# Designing a minibinder for a DUF2267 domain-containing protein from Hyphomicrobiales

Target sequence: MAGTSISTLTHSAQQAQEWVNELALDLSWSHPRAYRLLRCVLHQIRDWLPQEEMADLSAQLPTLIRGVYFEGWDPLVPPVWERLRVVSE

Starting minibinder: DFEVKGNVRLQRLPDDSTRIIIEFPPGDGKPDVLDVEAPDPKSVREIIELAGRQLLKALKLLKGYFKEPEVTVESLTREGDSYLVVFRVRDVD

Modelled complex:
């Protein structure tokens, strides 16, 4: 926890809230409902991408959203993209 | 009561498009379920179209990965009380 202002934690929460707010506004949905869709989409993308790209995407996510992105992740399951390539070969 | 539950999956295709498959029964690992408000069967079509727009909005949050994504419904099949929806995601480089 170097650096170590309350503003760092507040910024992380604000970024996560902004993603949910934007989605909820665009869909005219409640915030909890928009959050559930976001989580579902993030998990599907996480499981689809090759390992390097999955990690690169996580670096673009706000810190709290990155936590959601990795929730329930099973590293032993190969990415769908890599399995699709093997089947097509 | 009527509920629509499924997982959204993305598949990258050789023609540089991405396919999304929503599986209505969960898989073995109990994947995340899309819990959509669906009060009756008459409104299911609107939910599916809204889900497509929802997917597009969520994809646009990932601007570093998708430049200008498009989401279309590739197929919609009714199976009993459930629906199998396949979305196609295409990104313009």
């Amino acid at each position: 926890m170097a650096g170590t202002s309350i503003s760092t934690l507040t910024h992380s929460a604000q970024q996560a809230q902004e993603w949910v707010n934007e989605l909820a506004l665009d869909l005219s949905w409640s915030h909890p409902r928009a959050y559930r869709l976001l989580r579902c989409v993030l998990h599907q993308i996480r499981d689809w991408l090759p390992q390097e790209e999955m990690a690169d995407l996580s670096a673009q996510l706000p810190t709290l959203i990155r936590g959601v992105y990795f929730e329930g992740w099973d590293p032993l399951v190969p990415p769908v993209w890599e399995r699709l390539r093997v089947v097509s070969e | 009561d009527f509920e629509v539950k499924g997982n959204v999956r993305l598949q990258r295709l050789p023609d540089d498009s991405t396919r999304i498959i929503i599986e209505f029964p969960p898989g073995d690992g109990k994947p995340d379920v899309l819990d959509v408000e669906a009060p009756d069967p008459k409104s299911v079509r609107e939910i599916i179209e809204l889900a497509g727009r929802q997917l597009l909005k969520a994809l646009k949050l990932l601007k570093g990965y998708f430049k200008e994504p498009e989401v279309t419904v590739e197929s919609l099949t009714r199976e009993g009380d459930s629906y199998l929806v396949v979305f196609r995601v295409r990104d313009v480089d």

All structures and binding outcomes here are computed predictions rather than measurements.

## Candidate 1

Is the p.Asp32Val variant predicted to bind worse than the baseline, the best design so far, which for now is the starting sequence?

Yes, it is worse. The mutation replaces a negative charge on the binder's third strand with a branched hydrocarbon. Neither sequence can be placed reliably on the target, so no contact explains the drop. The baseline stays.

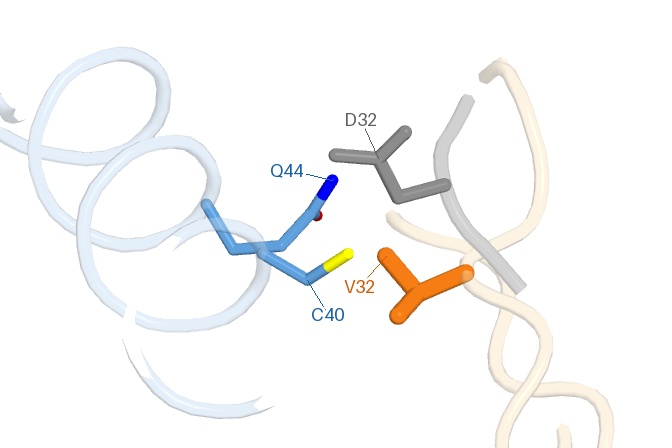
With the old binder laid onto the new pose, p.Asp32Val appears near target Cys40 and Gln44, the old side chain gray, the new one orange and the target blue. Throughout, dashed lines are the polar contacts of just the one model drawn; a bond that most other predictions lack is treated as absent in the text.

## Candidate 2

Does p.Leu61Glu cost us anything in predicted binding?

Yes, binding is lost. A hydrophobic side chain on the binder's first helix becomes an acid, which would be costly to bury. That is only a possible cause, since neither design has a dependable pose. Leu61 stays.

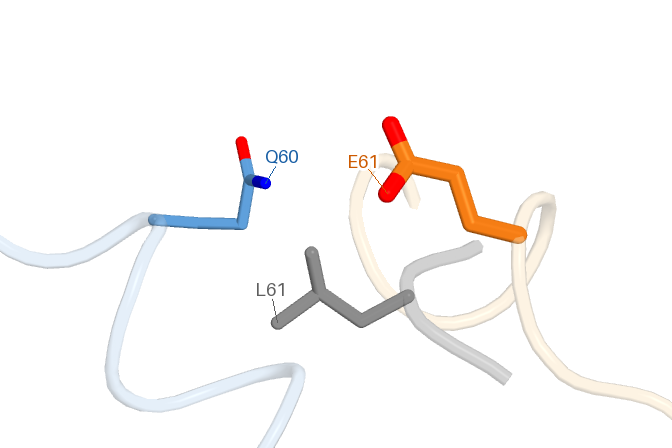
The p.Leu61Glu mutation is shown with target Gln60, the old binder laid onto the new pose.

## Candidate 3

Does p.Leu10Phe/p.Tyr65Trp raise predicted binding?

It doesn't; it lowers it. Both mutations add aromatic bulk, one on the binder's first strand and one in a loop. Their effects cannot be separated, and there is still no trustworthy interface to inspect. Both are dropped.

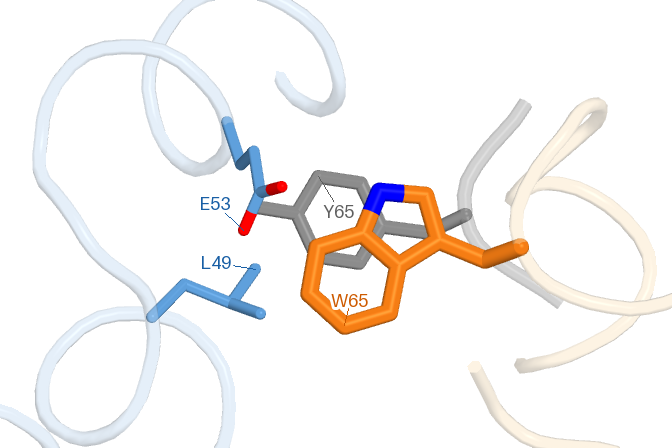
The p.Tyr65Trp mutation is shown with target Leu49 and Glu53, the old binder laid onto the new pose.

## Candidate 4

Is the p.Gln54Phe variant expected to bind worse than the baseline?

No, it is about equivalent. Swapping a polar amide for an aromatic ring on the binder's first helix leaves the pose as uncertain as before, so the tie says little about what this position prefers. Gln54 stays.

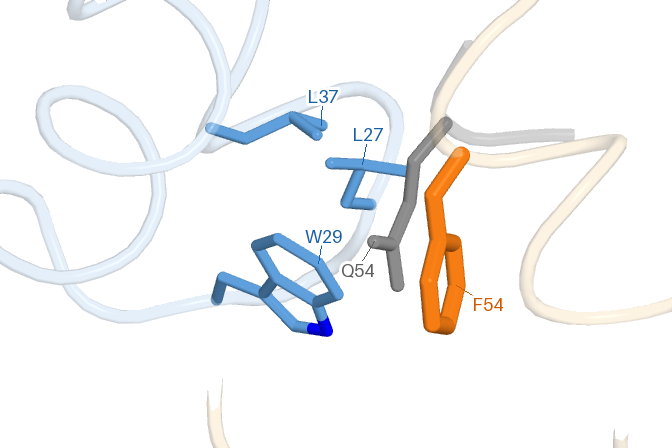
The p.Gln54Phe mutation is shown with target Leu27, Trp29 and Leu37.

## Candidate 5

Does p.Lys63Arg cost any predicted binding?

No, it gains binding. The binder now adopts a well-defined pose, in which Arg63, in a loop, forms a salt bridge with target Glu22. Lysine is also positive, but arginine reaches farther and can offer a carboxylate two hydrogen bonds at once, which may help anchor the complex. This candidate becomes the baseline.

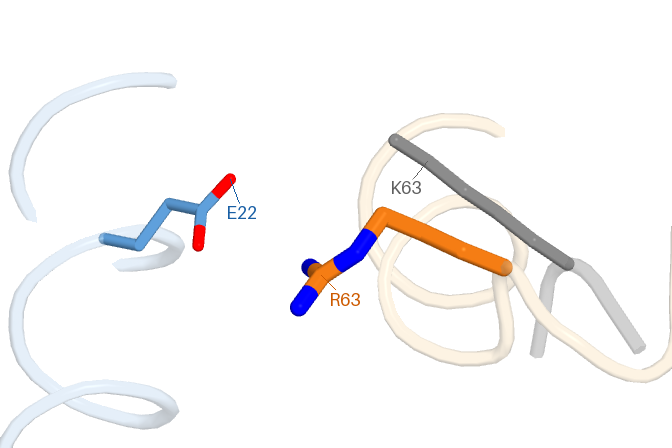
The p.Lys63Arg mutation is shown with target Glu22.

## Candidate 6

Does p.Lys5Arg/p.Gly29Arg raise computed binding?

It does. Yet neither binder position, 5 on the first strand or 29 in a loop, touches the target consistently before or after. Elsewhere, binder Lys57 gains a salt bridge with target Asp26, while binder Gly27 loses a backbone hydrogen bond to target Asp47. The benefit may be indirect, and neither arginine can be credited alone. Both join the baseline.

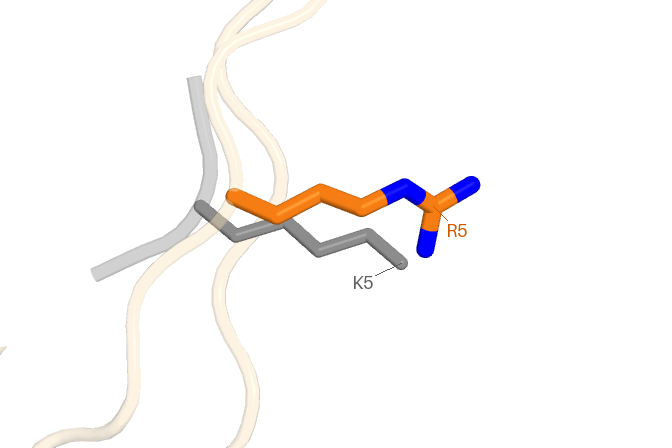
The p.Lys5Arg mutation is shown, with no target residue close enough to draw.

## Candidate 7

Is the p.Asp32Gly/p.Leu61Phe variant predicted to bind worse than the baseline?

Yes, far worse, and the pose becomes unreliable. In the baseline, binder Asp32 forms a salt bridge with target Arg39, hydrogen-bonds to His43, and rests against Cys40 and His43. Glycine has no side chain to do this. Binder Leu61 nestles against target Trp19, Glu22 and Leu23, where a rigid ring may fit poorly. Either mutation could be responsible, and neither is kept.

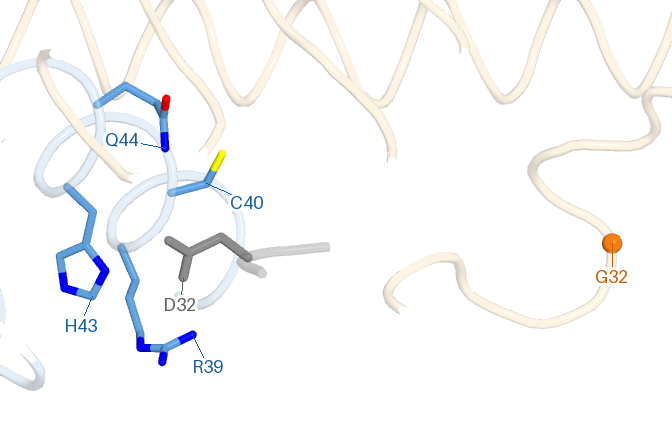
The p.Asp32Gly mutation is shown with target Arg39, Cys40, His43 and Gln44, the variant laid onto the earlier design's pose.

## Candidate 8

Does p.Phe2Leu cost us anything in modelled binding?

Yes, a great deal is lost, along with any clear placement on the target. Phe2, on the binder's first strand, lies against target Ile45 and Trp48. Leucine is also hydrophobic but offers less surface, which may be too little in this particular baseline. Phe2 stays.

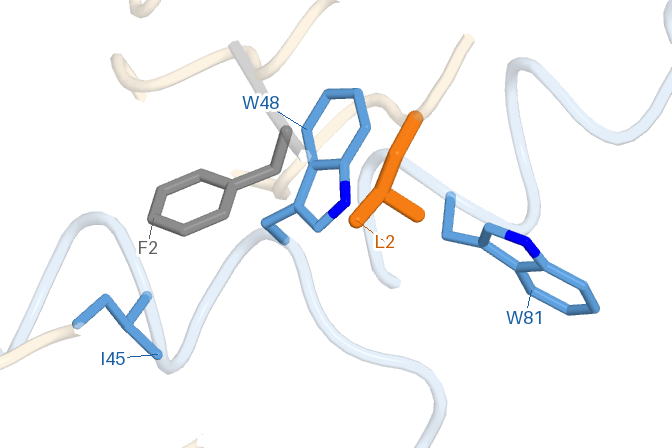
The p.Phe2Leu mutation is shown with target Ile45, Trp48 and Trp81, the variant laid onto the earlier design's pose.

## Candidate 9

Does p.Gln54Asp raise predicted binding?

It doesn't; it lowers it sharply, leaving no credible pose. Binder Gln54 sits against target Leu27 and Trp29. Aspartate is shorter and charged, probably a poor match for these nonpolar neighbors. Uncharged phenylalanine made little difference here, although on a baseline that lacked a settled pose. The mutation is discarded.

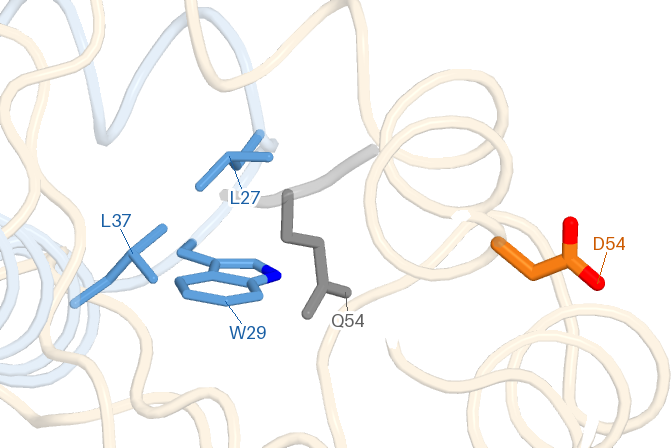
The p.Gln54Asp mutation is shown with target Leu27, Trp29 and Leu37, the variant laid onto the earlier design's pose.

## Candidate 10

Is the p.Tyr65Ile variant computed to bind worse than the baseline?

Yes, much worse, and its position on the target is uncertain. Binder Tyr65 reaches from its loop to target Leu57. Isoleucine is shorter and branches near the backbone, so it may fail to reproduce that contact. Size alone may not be the answer, since the earlier tryptophan variant also fared worse, albeit with a second mutation. Tyr65 stays.

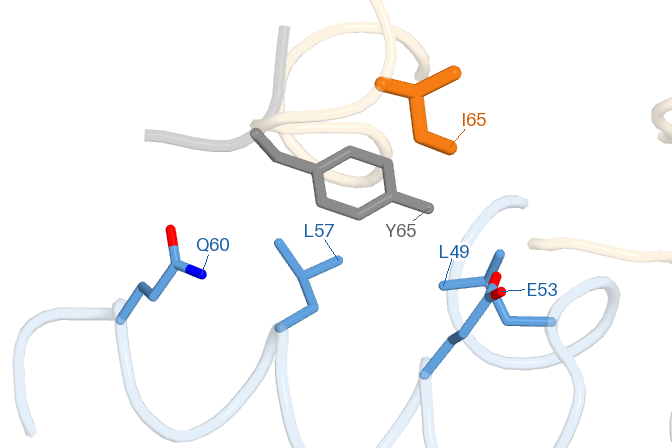
The p.Tyr65Ile mutation is shown with target Leu49, Glu53, Leu57 and Gln60, the variant laid onto the earlier design's pose.

## Candidate 11

Does p.Ala58Met cost any predicted binding?

Yes, the loss is large, and the defined pose goes with it. Ala58, on the binder's first helix, tucks its methyl group among target Leu23, Leu37 and Val41. Methionine suits that hydrophobic chemistry but probably needs more room than the site offers. The baseline is unchanged.

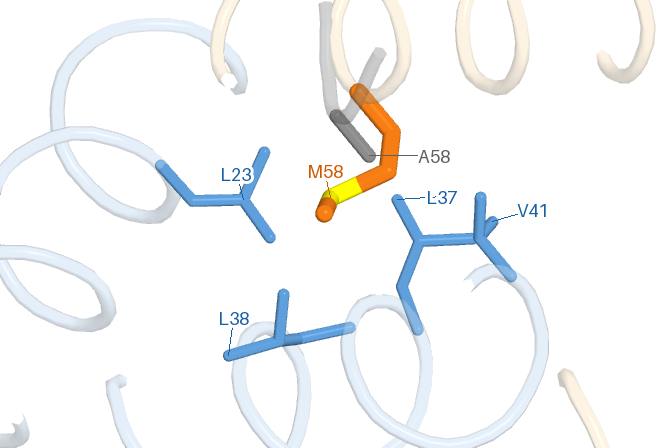
The p.Ala58Met mutation is shown with target Leu23, Leu37, Leu38 and Val41.

## Candidate 12

Does p.Leu34Tyr raise expected binding?

It doesn't; it lowers it greatly, and the complex is no longer well defined. Leu34, on the binder's third strand, fits against target Trp29 and Leu37. Tyrosine may crowd this patch or bury a hydroxyl group without a partner. Leu34 stays.

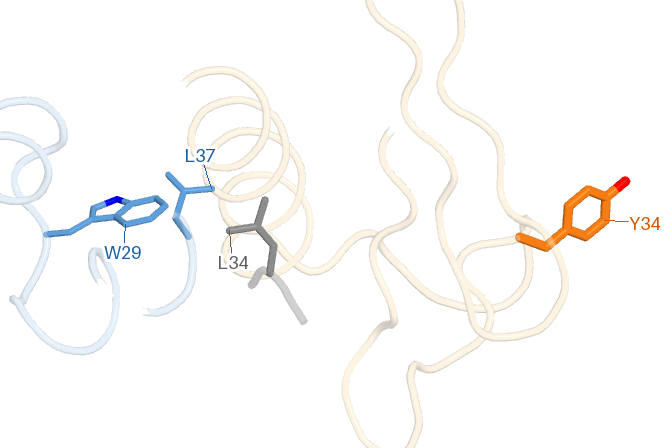
The p.Leu34Tyr mutation is shown with target Trp29 and Leu37, the variant laid onto the earlier design's pose.

## Candidate 13

Is the p.Phe2Leu/p.Tyr65Leu variant predicted to bind worse than the baseline?

Yes, far worse, with no dependable pose. The binder gives up two rings, one that meets target Ile45 and Trp48 and one that meets target Leu57. Because p.Phe2Leu alone already causes a large loss on this baseline, the result says little about leucine at 65. Both mutations are dropped.

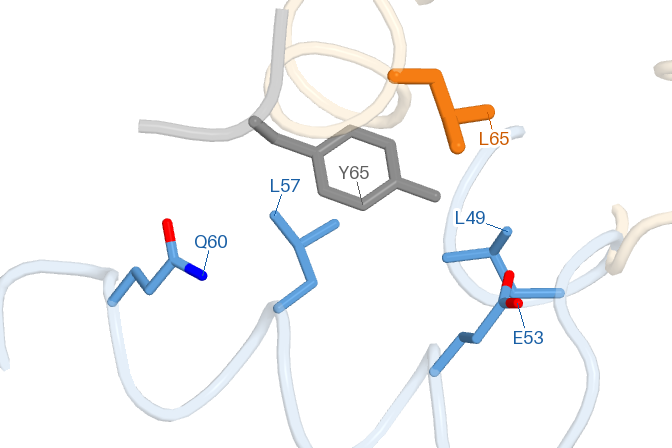
The p.Tyr65Leu mutation is shown with target Leu49, Glu53, Leu57 and Gln60, the variant laid onto the earlier design's pose.

## Candidate 14

Does p.Glu37Asp/p.Leu61Ser cost us anything in computed binding?

Yes, it costs heavily, and the binder cannot be placed with confidence. Glu37, on its third strand, forms a salt bridge with target Arg33 that the shorter aspartate may struggle to reach. Small, polar serine would cover less of target Trp19, Glu22 and Leu23 than binder Leu61 does. The blame cannot be divided, and the baseline stands.

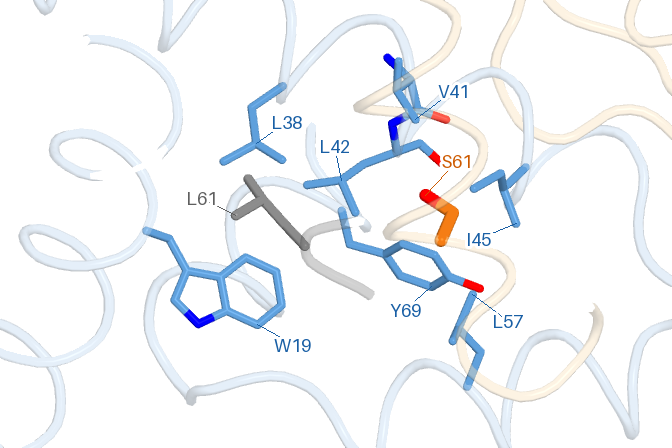
The p.Leu61Ser mutation is shown with target Trp19, Leu38, Val41, Leu42, Ile45, Leu57 and Tyr69, the variant laid onto the earlier design's pose.

## Candidate 15

Does p.Lys57Ala raise predicted binding?

It does. Lys57, on the binder's first helix, touches target Asp26 and Leu27, forming both a salt bridge with Asp26 and a hydrogen bond to its backbone. Alanine keeps only the Leu27 contact, so the contacts alone do not explain the gain. Perhaps the salt bridge barely repays the cost of immobilizing a flexible lysine, while alanine supports the helix. This candidate becomes the baseline.

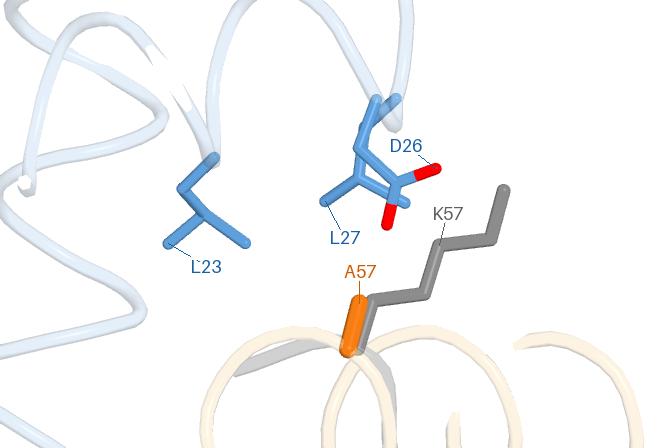
The p.Lys57Ala mutation is shown with target Leu23, Asp26 and Leu27.

## Candidate 16

Is the p.Ala58Gly/p.Phe66Tyr variant expected to bind worse than the baseline?

Yes, much worse, and the pose turns uncertain. Glycine removes the binder's methyl group from among target Leu23, Leu37 and Val41, and may loosen the helix. Tyrosine adds a hydroxyl to the binder loop residue that rests on target Ile45. Alongside the methionine result, this suggests that position 58 needs a close fit, though p.Phe66Tyr could also account for the loss. Neither is kept.

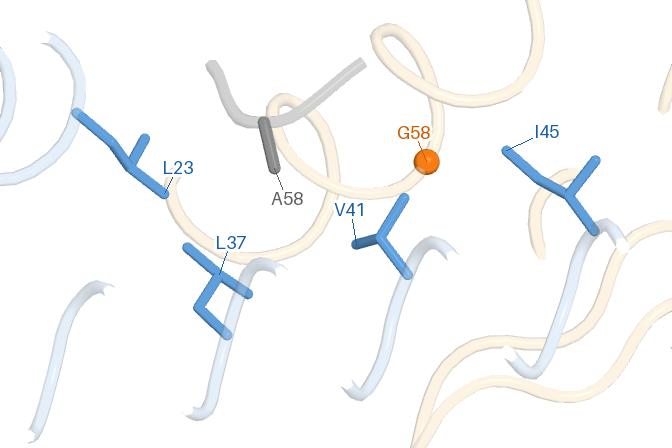
The p.Ala58Gly mutation is shown with target Leu23, Leu37, Val41 and Ile45, the variant laid onto the earlier design's pose.

## Candidate 17

Does p.Asp1Ser cost any modelled binding?

No, it gains binding. The binder's first residue only grazes target Trp48, whether it is aspartate or serine. Removing a negative charge at the edge of the interface may help, but the contacts reveal no cause. Ser1 joins the baseline.

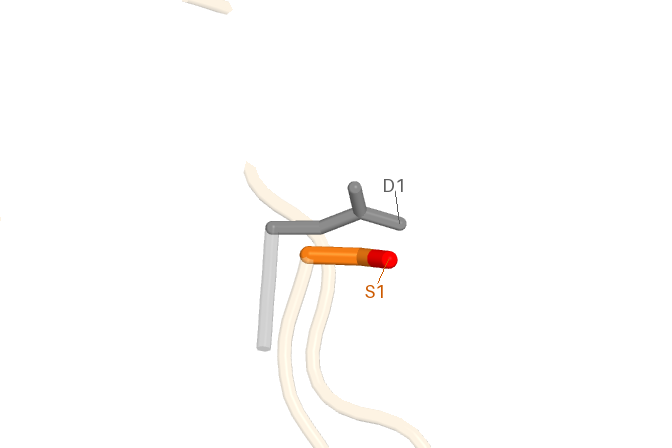
The p.Asp1Ser mutation is shown, with no target residue close enough to draw.

## Candidate 18

Does p.Phe2Leu/p.Val4Ile raise predicted binding?

It does. On the binder's first strand, Leu2 keeps phenylalanine's contacts with target Ile45 and Trp48, and Ile4 keeps valine's contact with target Gln44. The larger isoleucine might compensate for the smaller leucine. However, the baseline has also acquired Ala57 and Ser1 since p.Phe2Leu fared so badly, so the reversal cannot be assigned to Ile4. Both mutations are kept.

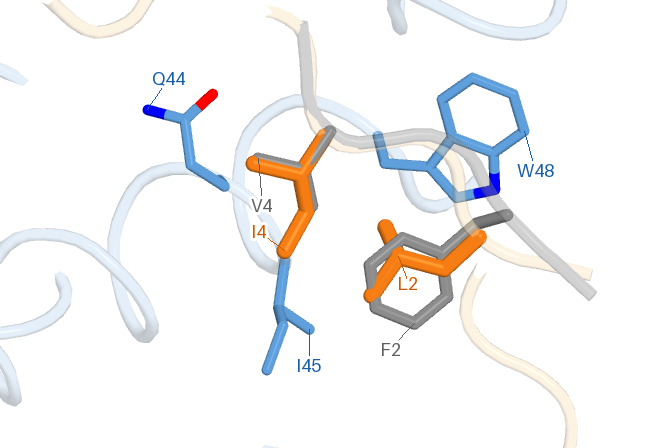
The p.Phe2Leu/p.Val4Ile mutations are shown with target Gln44, Ile45 and Trp48.

## The resulting design

Candidate 18 is the best overall, with a confidently modelled interface and far better predicted binding than the start. It carries p.Asp1Ser/p.Phe2Leu/p.Val4Ile/p.Lys5Arg/p.Gly29Arg/p.Lys57Ala/p.Lys63Arg.

Final sequence: SLEIRGNVRLQRLPDDSTRIIIEFPPGDRKPDVLDVEAPDPKSVREIIELAGRQLLAALKLLRGYFKEPEVTVESLTREGDSYLVVFRVRDVD

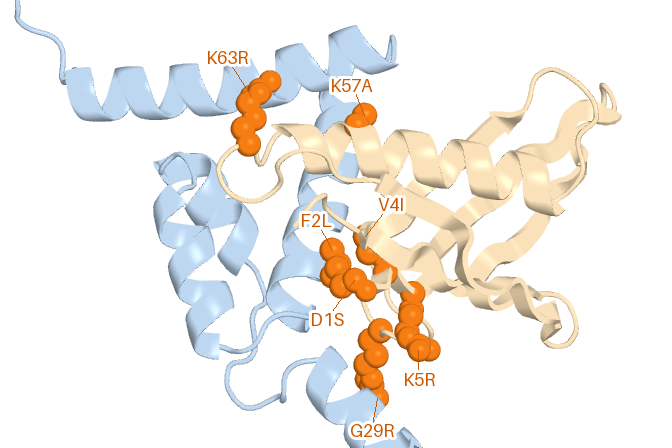
The whole final complex shows the target in pale blue, the binder in pale orange and the side chains that differ from the start as orange spheres.

## What this target wants from a binder

The predictions favor closely fitted hydrophobic side chains against the target's helices. Binder Ala58 suits the site formed by target Leu23, Leu37 and Val41, and Leu61 covers target Trp19, Glu22, Leu23 and Leu38. Binder Leu34 and the uncharged Gln54 meet target Trp29, Tyr65 meets target Leu49 and Leu57, and Phe66 meets target Ile45. Binder Phe24, Leu59 and Leu62 extend this surface but are untested. Leu2 and Ile4 serve as a pair against target Gln44, Ile45 and Trp48.

Among polar contacts, the predictions favor binder Arg63 opposite target Glu22, and support keeping binder Asp32 beside target Arg39 and His43. They prefer alanine to a salt-bridging lysine at binder position 57, and serine to aspartate at position 1.

They argue against bulk at binder positions 34 and 58, acids at 54 and 61, and trading the ring at 65 for isoleucine. Leucine at position 2 is favored only in the final sequence context, so even a conservative mutation needs judging alongside its neighbors.